# Designing an antibody against a Limnohabitans copper-binding protein

The target is a copper-binding protein from an unclassified Limnohabitans, possibly a single domain of it. The binder is an antibody Fv.

Target sequence: MVKFLKPMLSVLVLCGGLSCGMTGMAQTAPQTPQTRSSAAAFTEAEVKKVDLSTGKVTLRHGEIKSLDMPPMTMVFTVKDKSLLQGVVAGDQVRFVVVSENGKLVITELVK

Starting binder: VH: QVQLQQSGADLVRPGASVKLSCTASGFDITDYWIHWVKQRPEQGLEWIGRINTWKRGTKYAPKFQDKATLTADTSSNTAYLQLSSLTSEDTAVYYCGRLYDFSSWGQGTTLTVSS VL: DIVMTQSQKLMSTSVGDRVSITCKASQIVSFYLAWYQQKPGQSPKPLIYLASNRHTGVPDRFTGSGSGTDFTLTINNVQSDDLADYFCLQLHKLPYTFGAGTKLELK

The two are predicted to dock like this:
């Protein structure tokens, strides 16, 4: 309930381990919990297969609202193969995908 | 190799019900929507609906909501299409399939409804 | 329901020709369009998914293009093995709907 809805930040500089709640609730901006990009929509998925050599990953993903795509399993190409380092089948991930000329490209993928 | 093996041709009487099967190999049906399609020579292809067990969901085309029931058995990796209250309009070839980038279709099941 | 219109029911062609088969949606379907090939007595064979992506094993003489409402399947250097029915499927809005098909035959 009161779990850091006040990520807001004022006395950032000197309040290292301490939350300096002097200036009302605007102080500790959601520096921590809310760094989800508001311009990017993350989608939840389970990794079904990884092909590092081609930069492709098979994801069983939730709804992708930006693409109006229902939950399903599809193969995606990653923008940068480094996104797949350490990713294995069975992993639960969150990802961002965009359409580039009708091609679906993952631009972010995190465990 | 991915395959969808459908049950054999069936001849049934009007008013009966039939249950068509579609068994997958090379993939787990829990990971994919399985779609069903009806094909008649003069009416072309019609999407009946889709099912998956991972979302425990089904979707039907409106014209098939009172005709078709989609089920699946994950232990046998098999999807089913049940058609009820059969009429001559149900005489068709029925396909099961995965769509999108892993598109794969079964060989089809010919259903004939005749008195 | 979204109506998919293939205005050409029958196209006559010669081996080596370039043909274009069109598909028009009554509403925007974005890029959620697939193309299939079907020969008599066979199940549909996937050609193109997401408007422009060739399915595995499909020769590069088949190309898909378009988005929104207007889509084209182009076959370059037609071979006799390409004589078949071709139809589109929109996968954007339920219920999913097929075009009526275009039959490609030799002159």

Numbering runs sequentially along each chain. H: and L: mark the binder's heavy and light chains, and unprefixed residues are the target's.

The site combines basic K48 and R60, acidic D68, a largely nonpolar stretch from M69 to V75, and a patch from S99 to L104. Every structure and effect described here is computed, not measured. Each mutant is built on the incumbent, the best design so far.

## 1. H:K55 and L:H55

We model K to L at H:55 with H to Q at L:55, and predicted binding improves greatly. Leucine lies against P71 as lysine did, plausibly a better match for a nonpolar ring. Neither residue at L:55 holds a target contact, while new packing appears elsewhere, on L67, M74 and V75. Credit cannot be divided, and both swaps carry forward.

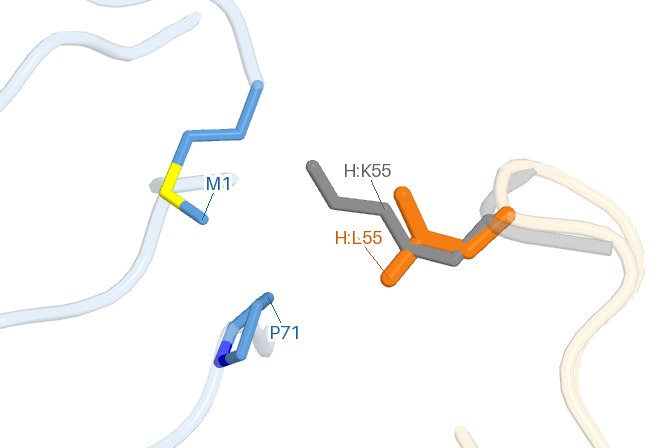
K to L at H:55 near M1 and P71, with the old side chain gray, the new one orange and target residues blue. These views use one predicted model apiece and draw its polar contacts as dashes; the discussion ignores those that don't recur across predictions.

## 2. H:D31 and H:R50

For predicted binding, D to P at H:31 with R to S at H:50 is severely detrimental. The complex cannot be modeled reliably. H:D31 forms salt bridges with K48 and R60, which proline cannot, whereas H:R50 only grazes P70. Lost charge pairing is a likely cause, and the incumbent stays.

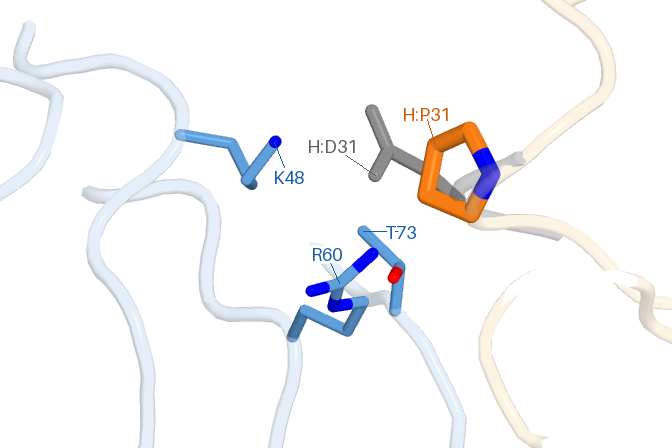
D to P at H:31, overlaid on the earlier pose near K48, R60 and T73.

## 3. H:Y100, H:D101, L:Y49 and L:L50

Relative to the incumbent, Y to L at H:100, D to F at H:101, Y to L at L:49 and L to W at L:50 sharply weaken the predicted association. No trustworthy placement emerges. All the original residues meet M74, where the bulkier rings may not fit. Phenylalanine also lacks the carboxylate of H:D101, which hydrogen-bonds to the V75 backbone.

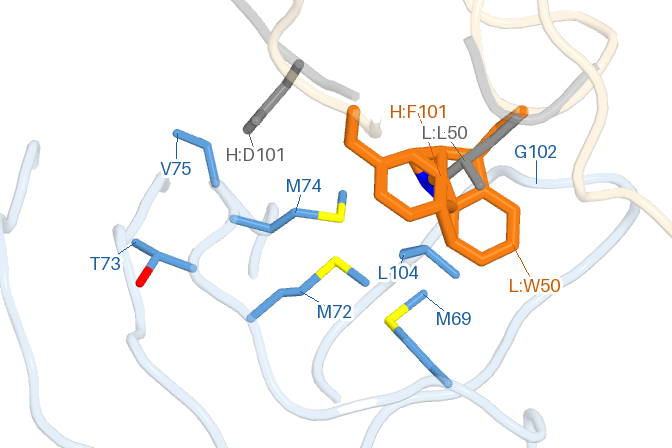
D to F at H:101 and L to W at L:50, overlaid on the earlier pose near M74, V75 and L104.

## 4. L:Y32 and L:L91

With Y to F at L:32 and L to E at L:91, the binder is predicted to outperform the incumbent. The ring gives up a hydrogen bond to the L67 backbone and rests against D68 as well as M69, suggesting that its hydroxyl is dispensable. Position L:91 has no lasting target contact either way. Both swaps are kept.

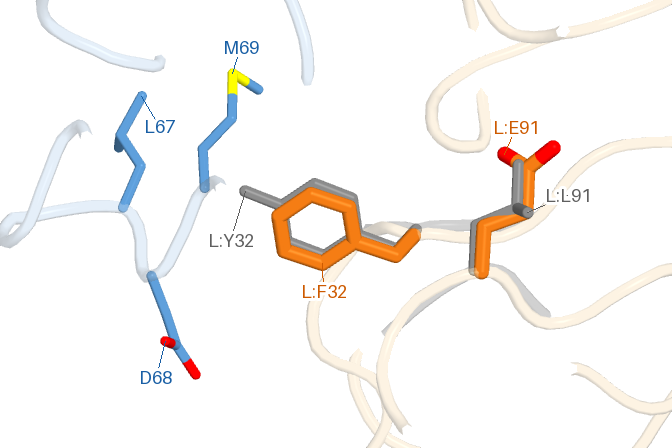
Y to F at L:32 and L to E at L:91, with L67, D68 and M69.

## 5. H:T30, L:S30, L:H92 and L:Y96

Here we model T to E at H:30, S to R at L:30, H to R at L:92 and Y to L at L:96, and binding appears essentially unaffected. L:R92 trades histidine's hydrogen bond and packing with D68 for a salt bridge, perhaps an even exchange. The other positions at most brush the target. Nothing carries forward.

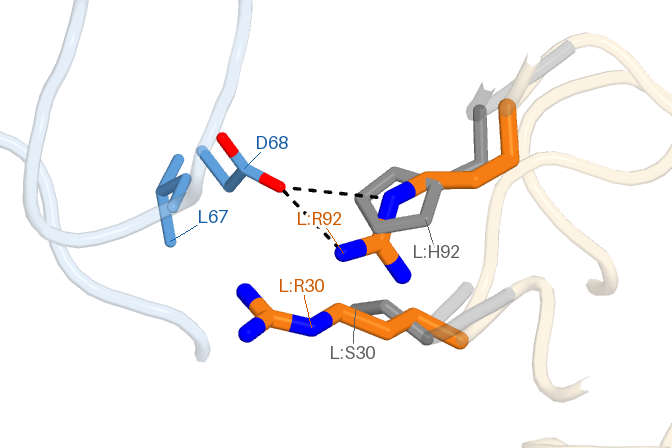
H to R at L:92 and S to R at L:30, with L67 and D68.

## 6. L:Y49 and L:L50

The pairing of Y to L at L:49 and L to E at L:50 is highly detrimental to predicted binding. L:L50 nestles against M74 and L104, but glutamate only skims M74, and L:49 loses its faint contact there. A charge probably suits this greasy patch poorly. The incumbent stands.

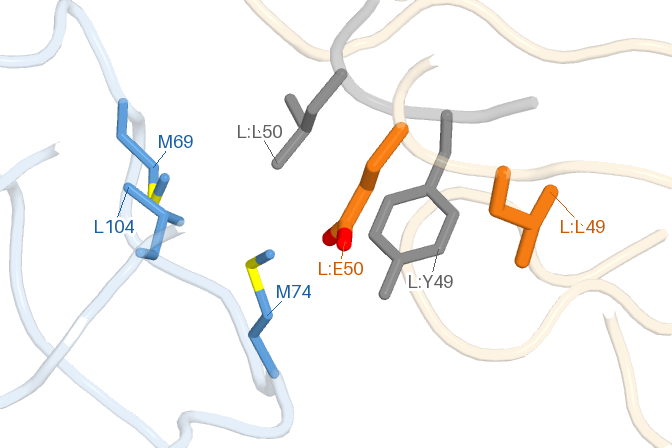
L to E at L:50 and Y to L at L:49, with M69, M74 and L104.

## 7. H:Y32 and L:F32

Against the incumbent, Y to R at H:32 and F to G at L:32 weaken the modeled association. Arginine reaches M72 and the T73 backbone, but glycine has no ring to cover M69. The binder shifts, and H:D31 moves toward T73, losing its salt bridge to K48. The new contacts apparently fail to compensate.

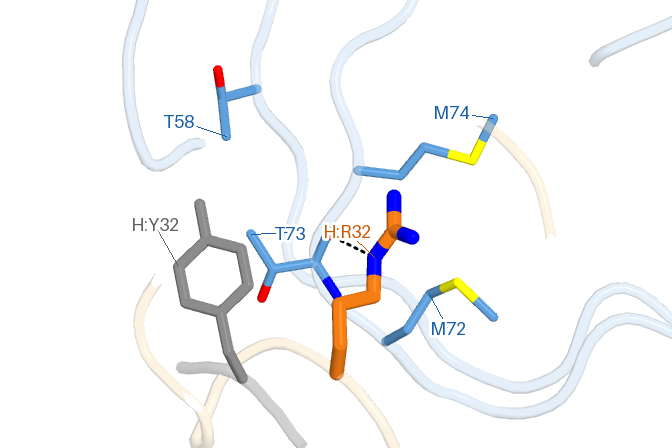
Y to R at H:32, with T58, M72, T73 and M74.

## 8. H:W54 and H:Y100

Carrying W to D at H:54 and Y to I at H:100, the binder is expected to underperform the incumbent. Aspartate gains a salt bridge with R60 but surrenders tryptophan's broad contact with R60 and P71. Isoleucine keeps M72 and adds M74. The missing indole may be the greater cost, though neither swap is isolated.

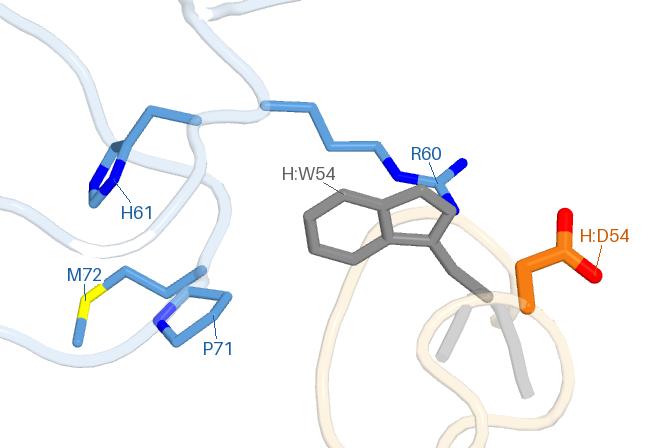
W to D at H:54, with R60, H61, P71 and M72.

## 9. H:N52, H:S103, L:H92 and L:Y96

This mutant models N to L at H:52, S to A at H:103, H to R at L:92 and Y to L at L:96, and it appears to enhance binding. L:R92 again pairs with D68, H:L52 lightly meets P71, and the others stay off the target. The same light-chain swaps appear in neutral mutant 5, so their companions may matter, but the contacts do not settle this. All four swaps enter the incumbent.

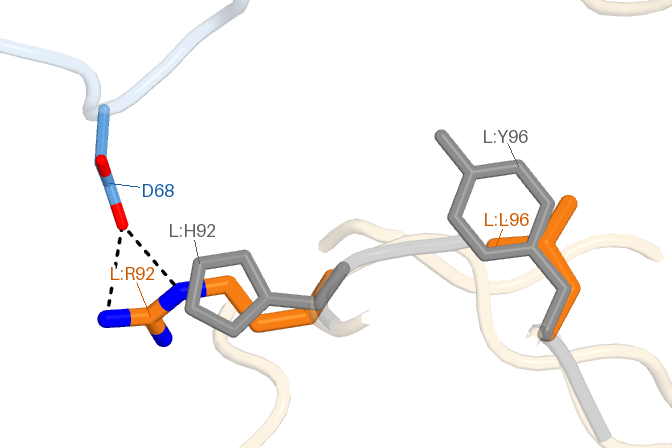
H to R at L:92 and Y to L at L:96, with D68.

## 10. H:Y32 and H:D101

For computed binding, Y to Q at H:32 with D to L at H:101 is very detrimental. The binder's position becomes uncertain. Glutamine removes the ring lying on T73, and leucine, though similar to aspartate in shape, cannot accept a hydrogen bond from the V75 backbone. Either loss could be responsible.

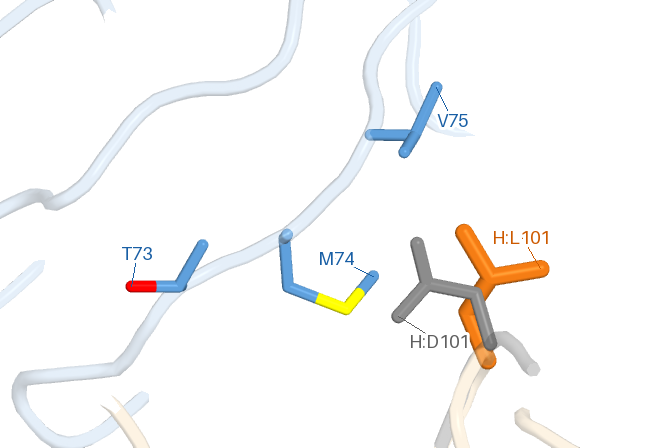
D to L at H:101, with T73, M74 and V75.

## 11. H:D31, H:Y32, H:R50 and H:F102

Relative to the incumbent, D to W at H:31, Y to S at H:32, R to Y at H:50 and F to M at H:102 greatly weaken the predicted association. No dependable complex results. The first two swaps remove the charge facing K48 and R60 and the ring on T73, probably mattering more than the marginal contacts of the others.

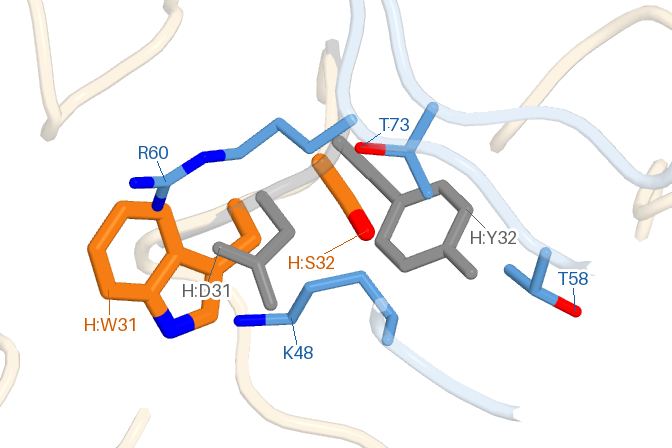
D to W at H:31 and Y to S at H:32, overlaid on the earlier pose near K48, R60 and T73.

## 12. H:D31, H:W33, H:W54 and L:L50

With D to Y at H:31, W to Y at H:33 and H:54, and L to T at L:50, the binder is predicted to fall far below the incumbent. Its placement is unresolved. The swaps disturb the H:D31 salt bridges, the H:W33 hydrogen bond to the P71 backbone, and packing by H:W54 and L:L50, so blame cannot be assigned.

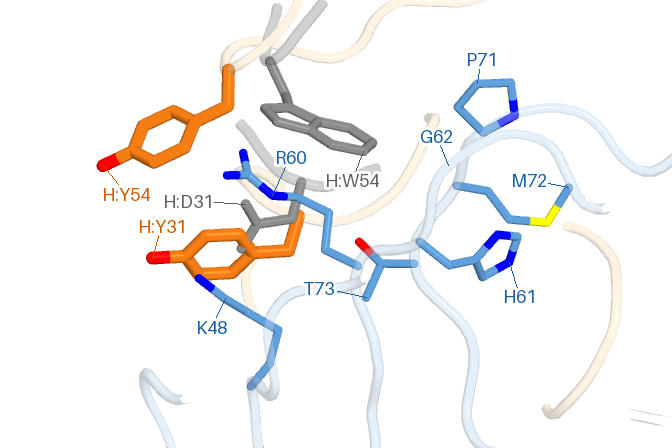
D to Y at H:31 and W to Y at H:54, with K48, R60 and P71.

## 13. H:D31, H:R50, H:F102 and L:F31

We next model D to W at H:31, R to N at H:50, F to S at H:102 and F to M at L:31, and binding appears badly impaired. Tryptophan lies against K48 and R60 without salt bridges, suggesting that bulk cannot replace charge. L:M31 keeps L67 and finds L104 but leaves S99, N101 and G102. The other positions lose their slight contacts.

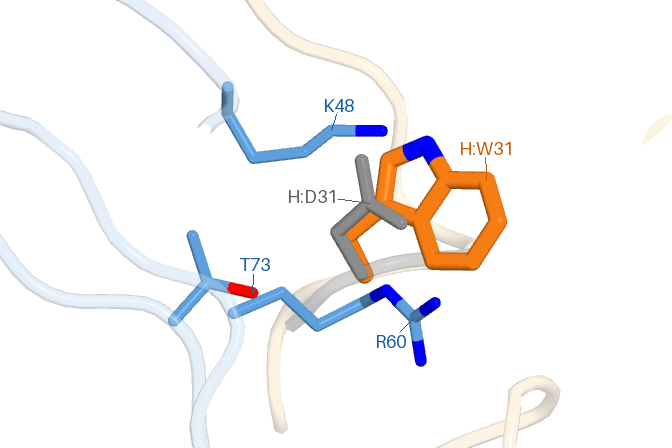
D to W at H:31, with K48, R60 and T73.

## 14. H:D101 and L:R92

For predicted binding, D to E at H:101 with R to K at L:92 is detrimental. Lysine preserves the salt bridge to D68. The longer glutamate reaches K56 but loses both M74 and the hydrogen bond to the V75 backbone. Side-chain length may therefore matter even when charge is conserved.

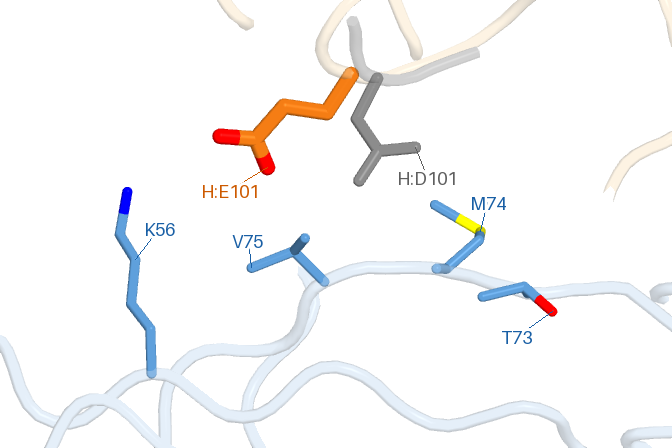
D to E at H:101, with K56, T73, M74 and V75.

## 15. H:L52 and L:L50

Compared with the incumbent, L to F at H:52 and L to V at L:50 markedly weaken the computed association. Leucine at L:50 spans M69, M74, G102 and L104, while valine scarcely reaches M74, so being nonpolar seems insufficient. H:F52 leans on R60, and H:W54 loses P71, possibly through crowding.

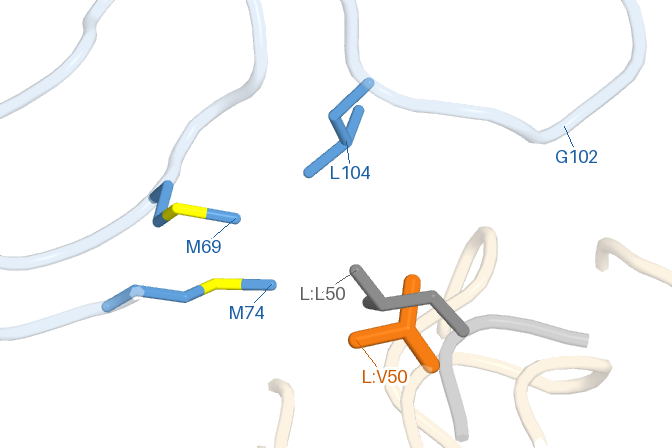
L to V at L:50, with M69, M74, G102 and L104.

## 16. H:Y32, H:Y100, L:L50 and L:R92

Given Y to R at H:32, Y to K at H:100, L to S at L:50 and R to K at L:92, the binder is expected to trail the incumbent badly. No credible arrangement is found. Charges replace the rings on T73 and M72, and serine is probably too small and polar for leucine's niche.

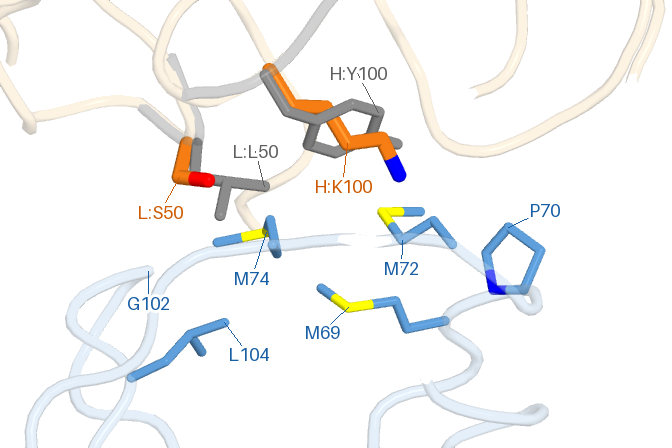
L to S at L:50 and Y to K at H:100, overlaid on the earlier pose near M72, M74 and L104.

## 17. H:Y32, H:R50, H:L55 and L:N53

Here the model has Y to Q at H:32, R to L at H:50, L to T at H:55 and N to R at L:53, and binding appears severely impaired. The docking is unreliable. Packing against T73 and P71 is put at risk, and arginine near K103 replaces an asparagine that hydrogen-bonds to the G102 backbone. The individual effects remain unknown.

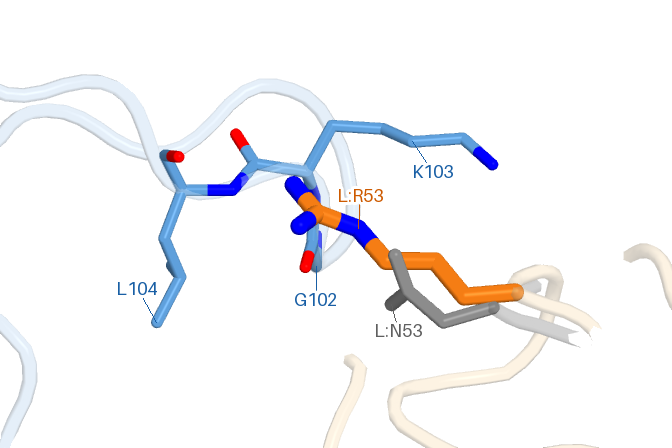
N to R at L:53, overlaid on the earlier pose near G102, K103 and L104.

## What the target wants

The best design is mutant 9, which also inherits the swaps of mutants 1 and 4. Its interface is confidently modeled, and its predicted binding far exceeds that of the start.

Final binder: VH: QVQLQQSGADLVRPGASVKLSCTASGFDITDYWIHWVKQRPEQGLEWIGRILTWLRGTKYAPKFQDKATLTADTSSNTAYLQLSSLTSEDTAVYYCGRLYDFASWGQGTTLTVSS VL: DIVMTQSQKLMSTSVGDRVSITCKASQIVSFFLAWYQQKPGQSPKPLIYLASNRQTGVPDRFTGSGSGTDFTLTINNVQSDDLADYFCLQERKLPLTFGAGTKLELK

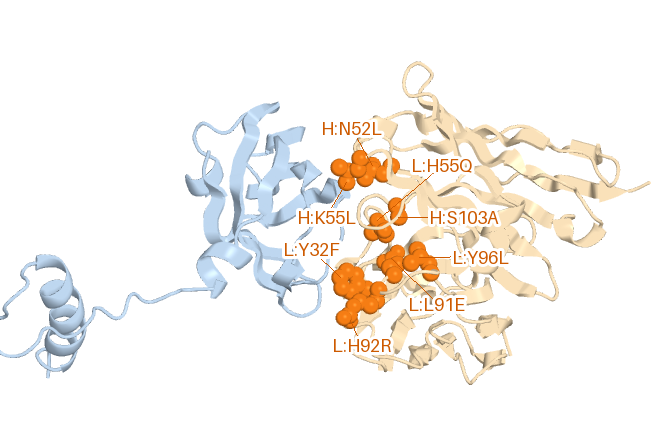
The final complex, with the target pale blue, the binder pale orange and changed side chains as orange spheres.

Because swaps come in groups, preferences at single positions are inferences. The predictions favor aspartate at H:31, facing K48 and R60, and at H:101, facing the V75 backbone. They favor aromatics at H:32, H:33, H:54 and H:100 along P71 to T73, with leucine at H:55 against P71.

On the light chain, they favor leucine at L:50 between M69, M74 and L104, and phenylalanines at L:31 and L:32 over L67 to M69. Arginine at L:92 complements D68, although histidine also serves, and asparagine at L:53 suits the G102 backbone.

The predictions disfavor neutralizing either aspartate, lengthening H:D101, stripping the aromatic rings, or making L:50 smaller, bulkier or charged. Replacing H:R50 also accompanies large predicted losses, despite its minimal contact. Above all, they argue against trading close packing or a backbone hydrogen bond for a new salt bridge.